The target is a bacterial DUF1684 domain-containing protein.

Target sequence: MRDLTLPRVASLHYFPTNSDWIIRARWQALPSPLQQPVDQKGGTTTTVTLTHTAHFTHAGHAVALLATHWKGGKPMFVIRDQTSGRETYAASRFLIGEDASDAEITLDFNRAFTPPCGFTDFAICPLPPRDNILPFRIEAGERLTAII

Starting binder: SPHRRLIFEIEINIPESDFDAFLGEFRVLRQRGNRYTVRAKQGVILYLTVTRYIDPKTGRRRVNIIMRFYQ

Folding the sequences together gives this model.
Amino acid sequence: MRDLTLPRVASLHYFPTNSDWIIRARWQALPSPLQQPVDQKGGTTTTVTLTHTAHFTHAGHAVALLATHWKGGKPMFVIRDQTSGRETYAASRFLIGEDASDAEITLDFNRAFTPPCGFTDFAICPLPPRDNILPFRIEAGERLTAII
Amino acid sequence: SPHRRLIFEIEINIPESDFDAFLGEFRVLRQRGNRYTVRAKQGVILYLTVTRYIDPKTGRRRVNIIMRFYQ
Repeated sequence: MRDLTLPRVASLHYFPTNSDWIIRARWQALPSPLQQPVDQKGGTTTTVTLTHTAHFTHAGHAVALLATHWKGGKPMFVIRDQTSGRETYAASRFLIGEDASDAEITLDFNRAFTPPCGFTDFAICPLPPRDNILPFRIEAGERLTAII
Repeated sequence: SPHRRLIFEIEINIPESDFDAFLGEFRVLRQRGNRYTVRAKQGVILYLTVTRYIDPKTGRRRVNIIMRFYQ
């Protein structure tokens, strides 16, 4: 069997795009900033200032994702789900929230990506807080592939 | 490519003695000077810019690596 090249190999690094995983979540500013502990790969713990959470419901689960990090003025969520350690990197995936208003934010899980720690042991990355460890499968975004 | 999107860009700084172990995590596809194109074990392509220097505070040889992933 000949290997299929380029376009097919590239698509195997991602779940098929699924519009059901583009979620317009409620964007909640906390009444006051909180100090949130964040574990890092390698065993250290740091503290971040938590100002917002993103809320949605999936498969009967009420989710309140903590926005523990910010990149380029956008919130970044460190998440784990039931694909972790199976189809996706075991420790976490990162998701950048888009198009935030006072009340809503877009969570496009098709854009969830493998953190640098998934590519090298020489990177130090945050781990998800408990609230960001989800009890369902997010079959969207970047995944690991066992081909070649 | 001008149509590719940067997913992440990170800095990794290590002792020079660790560079071979770091680079050994990848398959080097191309090297031009201090720039590497590598394939990670997940099959994705990463771009590395490698700068060697001597830490002025300790005198030890170090390597700074900028690692970029595009989609």

Every structure and binding outcome here comes from computation, and none has been measured.

## Round 1: position 22

Q: Is the binder expected to keep, gain or lose binding with tyrosine in place of Phe22?

A: It is likely to lose a great deal. In the starting design, which remains the parent, this helix residue rests against the target's Phe122. The variant cannot be placed reliably on the target. Tyrosine adds only a hydroxyl, so the site may lack room for it or a partner to bond with it.

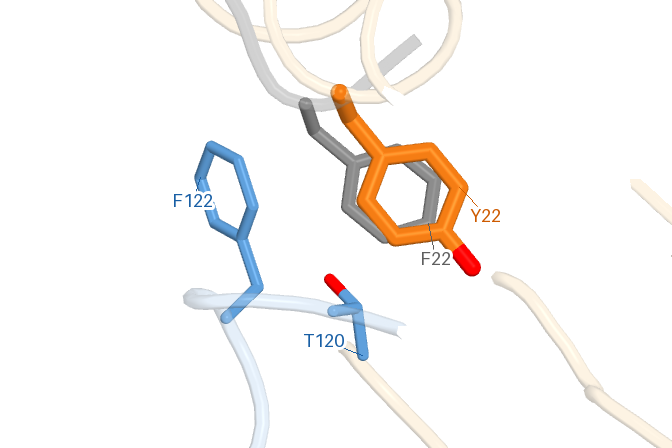
Tyrosine in place of Phe22 near the target's Thr120 and Phe122, with the old side chain gray, the new one orange and target residues blue. In every panel, a dashed line is a polar contact in that particular model; some don't hold up in repeat predictions, and the text doesn't count them.

## Round 2: position 8

Q: Does serine in place of the binder's Phe8 damage the interface?

A: Yes, binding likely suffers badly, and the parent stays. From the first strand, Phe8 lies against the target's Phe113, Pro116 and Phe119, while serine only grazes Phe113 and Pro116. The binder shifts, losing its Phe69 contact with the target's Glu142 and its Gln71 hydrogen bond to the target's Tyr14. A small polar group probably leaves this hydrophobic patch uncovered.

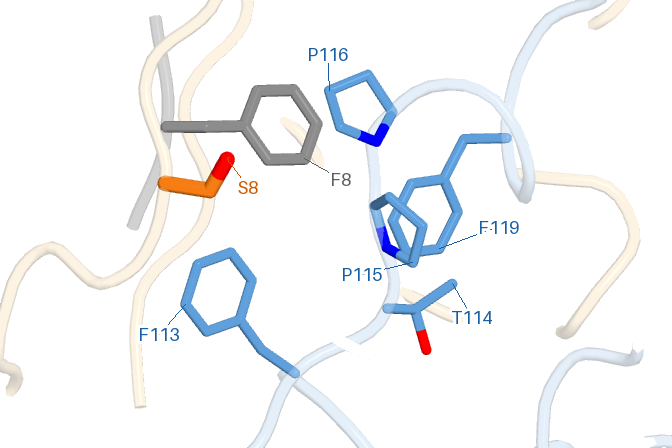
Serine in place of Phe8, with the target's Phe113, Pro116 and Phe119.

## Round 3: positions 22 and 42

Q: What do asparagine in place of Phe22 and valine in place of Gln42 do to the binder's affinity?

A: They lower predicted affinity sharply, and neither is kept. In the parent, Phe22 meets the target's Phe122, while the loop residue Gln42 touches the target's Phe119 and Leu144 and hydrogen-bonds with His13 and the Gly118 backbone. The variant has no dependable bound structure. Losing the ring is a plausible cause, but the swaps cannot be judged separately.

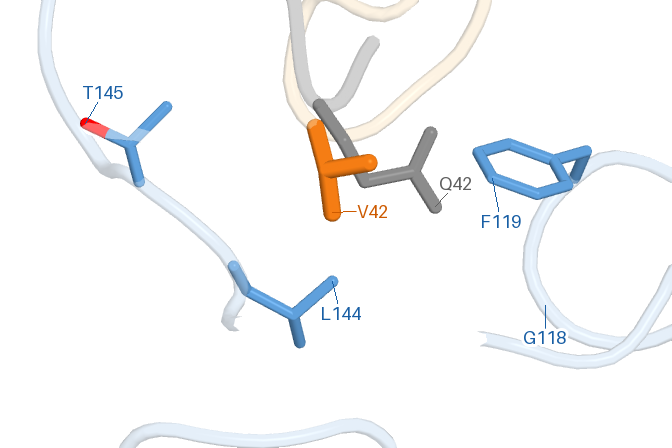
Valine in place of Gln42, laid onto the parent's pose, with the target's Gly118, Phe119 and Leu144.

## Round 4: position 44

Q: What is the binding verdict on alanine in place of the binder's Val44?

A: Favorable: binding is predicted to be stronger, and this variant becomes the parent. Valine, on the fourth strand, touches the target's His13 and Phe119, whereas alanine touches only Phe119. No added contact explains the gain, though a smaller side chain may let the surfaces settle together more easily.

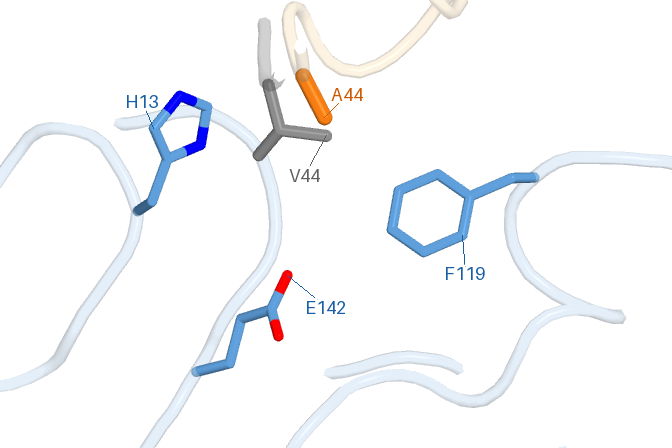
Alanine in place of Val44, with the target's His13, Phe119 and Glu142.

## Round 5: positions 10 and 40

Q: With threonine in place of Ile10 and serine in place of Ala40, does the binder do worse than the parent?

A: No, it is predicted to bind better, and both swaps enter the new parent. These strand positions keep their roles: threonine still meets the target's Pro116, and serine still brushes the target's Phe119. Elsewhere, the binder's Ile12 gains contact with the target's Ala123, and its Met67 with Pro116. The fit may be closer, but neither swap can take the credit alone.

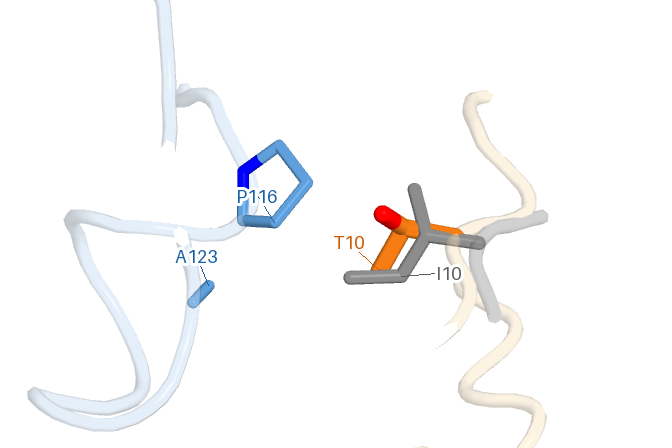
Threonine in place of Ile10, with the target's Pro116 and Ala123.

## Round 6: position 8

Q: Should the binder keep, gain or lose binding with methionine in place of Phe8?

A: It is likely to lose binding, so phenylalanine stays. Methionine holds on to the target's Phe113 and Pro116 but trades Phe119 for Phe94. The binder moves, and although its Gln71 gains a hydrogen bond to the target's Arg111, its Gln42 loses the one to Gly118. A flexible hydrophobic chain seems an incomplete substitute for the flat ring.

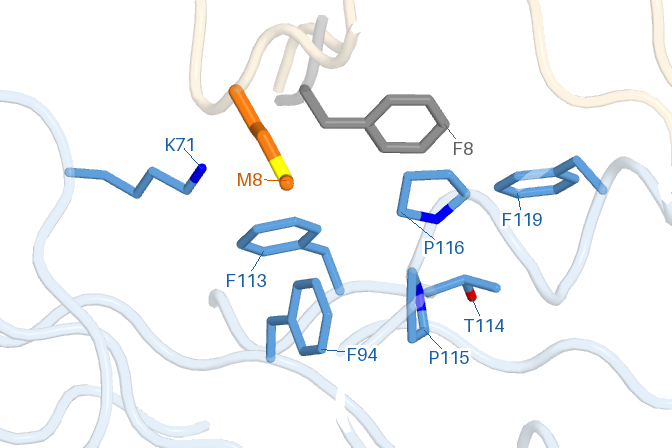
Methionine in place of Phe8, with the target's Phe94, Phe113, Pro116 and Phe119.

## Round 7: position 71

Q: Does tyrosine in place of the binder's Gln71 harm the interface?

A: Yes, binding likely suffers, and the swap is dropped. Glutamine, the binder's last residue, lies against the target's Tyr14 and hydrogen-bonds to it. Tyrosine only skims Tyr14 and the target's Arg111, and the binder shifts. The ring appears to give up the old contacts without finding a snug replacement.

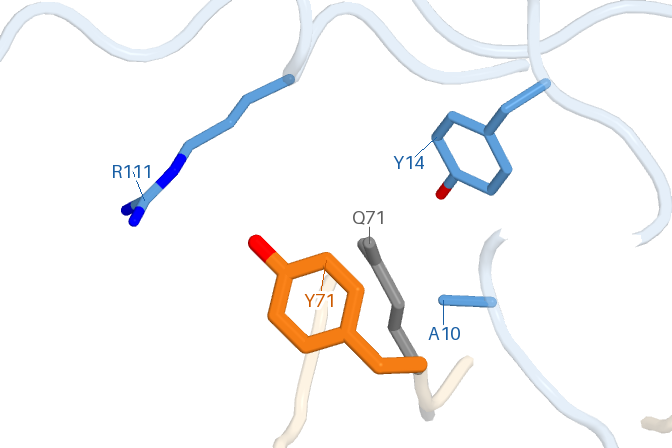
Tyrosine in place of Gln71, with the target's Ala10, Tyr14 and Arg111.

## Round 8: position 18

Q: What does histidine in place of the binder's Asp18 do to affinity?

A: It leaves predicted affinity about unchanged, and the parent stands. Aspartate sits on the helix against the target's Phe122, which histidine only just reaches. That contact probably contributes little.

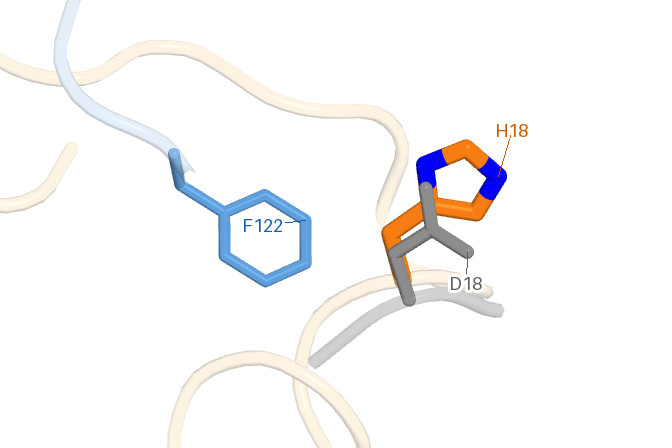
Histidine in place of Asp18, with the target's Phe122.

## Round 9: position 71

Q: What is the verdict on leucine in place of the binder's Gln71?

A: Indifferent: no real change in binding is predicted, so glutamine stays. Leucine leaves the target's Tyr14 for Phe113. As the binder shifts, its Ile7 loses Phe113, and its Phe8 exchanges Phe119 for the target's Lys71, Met76 and Phe94. The new packing may offset the losses, which suggests that the bond to Tyr14 is replaceable.

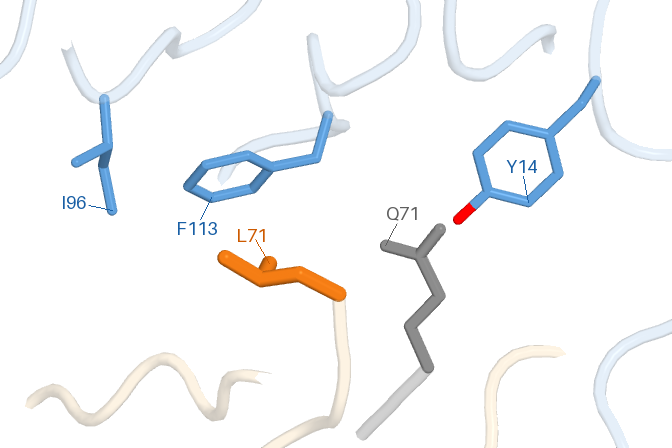
Leucine in place of Gln71, with the target's Tyr14, Ile96 and Phe113.

## Round 10: position 69

Q: Is the variant with arginine in place of Phe69 a worse binder than the parent?

A: No, it is predicted to be better, and it becomes the parent. Phenylalanine, on the fifth strand, makes only glancing contact with the target's Glu142. Arginine forms a salt bridge with that acid and also lies against the target's Phe119. Its long chain and positive tip seem well matched to an aromatic ring beside a negative charge. The gain comes despite the binder's Gln71 letting go of the target's Tyr14, and its Met67 of Pro116.

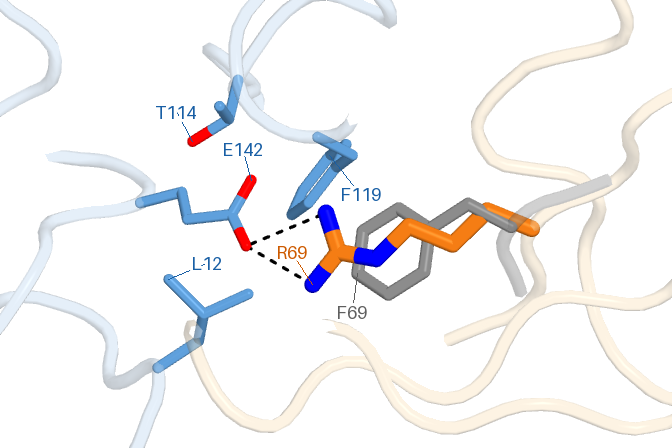
Arginine in place of Phe69, with the target's Phe119 and Glu142.

## Round 11: positions 27 and 40

Q: Is the binder expected to keep, gain or lose binding with glutamate in place of Arg27 and alanine in place of Ser40?

A: It is likely to keep it, and the parent is retained. Position 27, on the second strand, has no lasting contact with the target with either charge. Serine now sits against the target's Phe119, and alanine touches it more lightly. The binder's Phe22 gains the target's Thr120, while its Gln42 loses Leu144. Serine therefore looks dispensable, at least in this pairing.

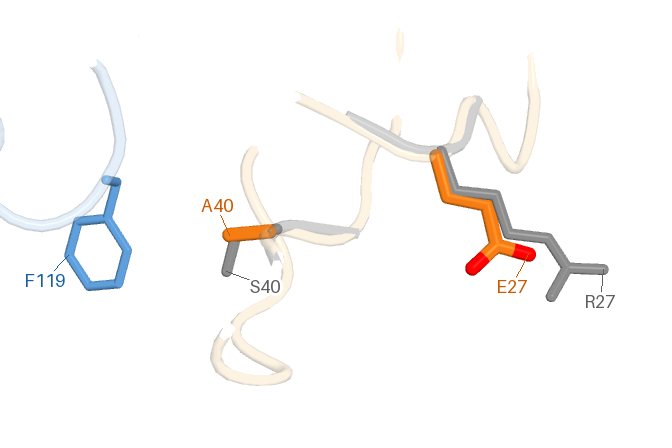
Alanine in place of Ser40 and glutamate in place of Arg27, with the target's Phe119.

## Round 12: position 5

Q: Does lysine in place of the binder's Arg5 damage the interface?

A: No, binding likely holds, and the parent is unchanged. This loop arginine leans on the target's Arg111 despite their like charges. Lysine loses that packing but keeps a positive charge nearby, so the electrostatics probably change little. The binder's Met67 regains the target's Pro116.

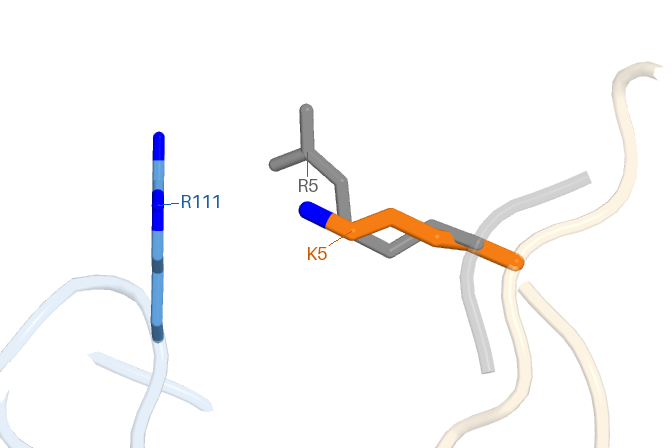
Lysine in place of Arg5, with the target's Arg111.

## Round 13: position 41

Q: What does leucine in place of the binder's Lys41 do to affinity?

A: Predicted affinity stays much the same, and the swap is not kept. The loop lysine only brushes the target's Ala10, and leucine finds no consistent partner. A hydrophobic group probably has nothing to bury against here.

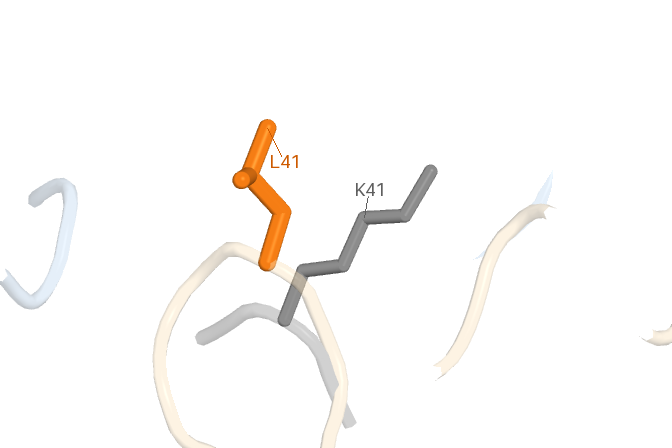
Leucine in place of Lys41, with no target residue near enough to draw.

## Round 14: positions 5 and 18

Q: What is the binding verdict on aspartate in place of Arg5 together with leucine in place of Asp18 in the binder?

A: Indifferent: predicted binding is comparable, and the parent stays. Aspartate removes the like-charge pairing with the target's Arg111 but forms no salt bridge. Leucine meets the target's Phe122 as Asp18 does, while the binder's Ile14 and Ala21 lose that ring and its Met67 gains Pro116. Both positions look tolerant, although opposing effects could be cancelling.

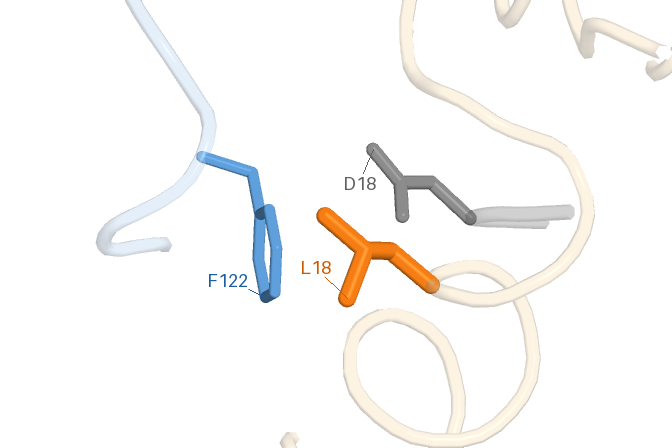
Leucine in place of Asp18, with the target's Phe122.

## Round 15: position 42

Q: Does the binder fare worse than the parent with histidine in place of Gln42?

A: No, they are predicted to bind comparably, and glutamine is retained. In this parent, Gln42 touches the target's Leu12, Phe119 and Leu144 and hydrogen-bonds to the backbones of Leu12 and Gly118. Histidine instead touches Leu144 and Ile147 and bonds with Thr145. The binder's Ser40 loses Phe119, but its Lys41 gains the target's Ile147 and a backbone bond with Ile148. The loop appears to trade one grip for a similar one.

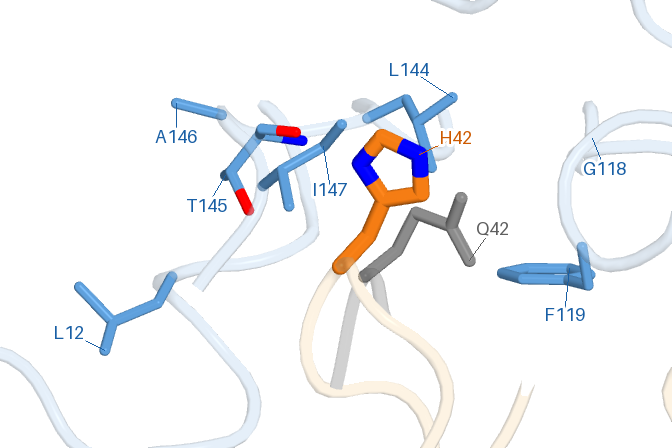
Histidine in place of Gln42, with the target's Leu12, Gly118, Phe119, Leu144, Thr145 and Ile147.

## Round 16: positions 8 and 22

Q: With tyrosine in place of Phe8 and alanine in place of Phe22, should the binder keep, gain or lose binding?

A: It is likely to lose heavily, and both swaps are dropped. Tyrosine keeps the target's Phe113, Pro116 and Phe119 and adds Pro115, while alanine still touches the target's Phe122. The contacts alone do not explain the fall. Alanine may cover too little of Phe122, or the hydroxyl may be poorly accommodated, and the pairing cannot distinguish these.

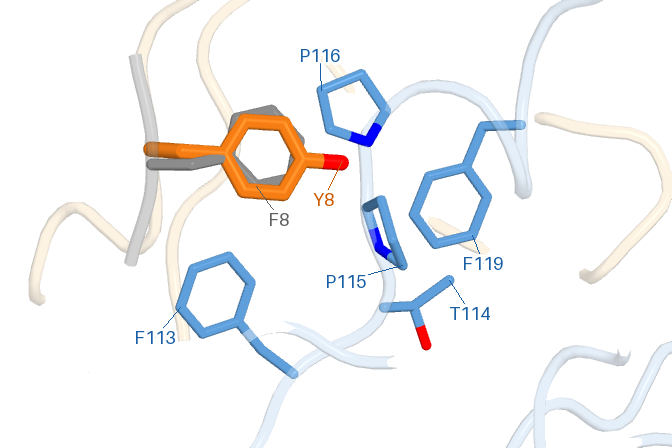
Tyrosine in place of Phe8, with the target's Phe113, Pro115, Pro116 and Phe119.

## What the target wants

The best design is the parent from round 10, predicted with a confident interface to bind far better than the start. It carries threonine in place of Ile10, serine in place of Ala40, alanine in place of Val44 and arginine in place of Phe69.

Final binder: SPHRRLIFETEINIPESDFDAFLGEFRVLRQRGNRYTVRSKQGAILYLTVTRYIDPKTGRRRVNIIMRRYQ

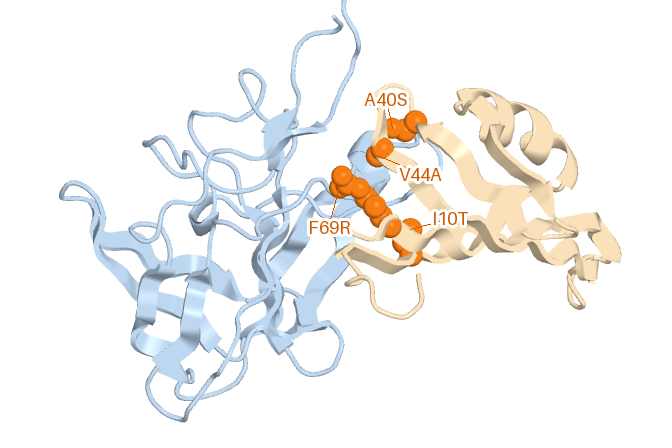
The final complex, with the target pale blue, the binder pale orange and the side chains that differ from the start as orange spheres.

The predictions favor a binder that covers the target's loop and short helix from Phe113 to Ala123. They favor phenylalanine at binder position 8, against Phe113, Pro116 and Phe119, and at position 22, against Phe122. Around Phe119 they prefer a small alanine at 44 and an arginine at 69 that also pairs with the target's Glu142. Threonine at 10 and serine at 40 help as a pair, though serine looks optional. The binder's Ile7, Ile12, Ile14, Leu46 and Met67 add packing, and its Glu25 hydrogen-bonds to the target's Thr120 and the Asp121 backbone, but none of these is varied.

Binder positions 5, 18, 27 and 41 appear permissive, and 42 accepts glutamine or histidine, both able to hydrogen-bond. The predictions argue against tyrosine at 71, where leucine is tolerated, and above all against replacing Phe8 or Phe22, since every variant lacking either is expected to bind more weakly.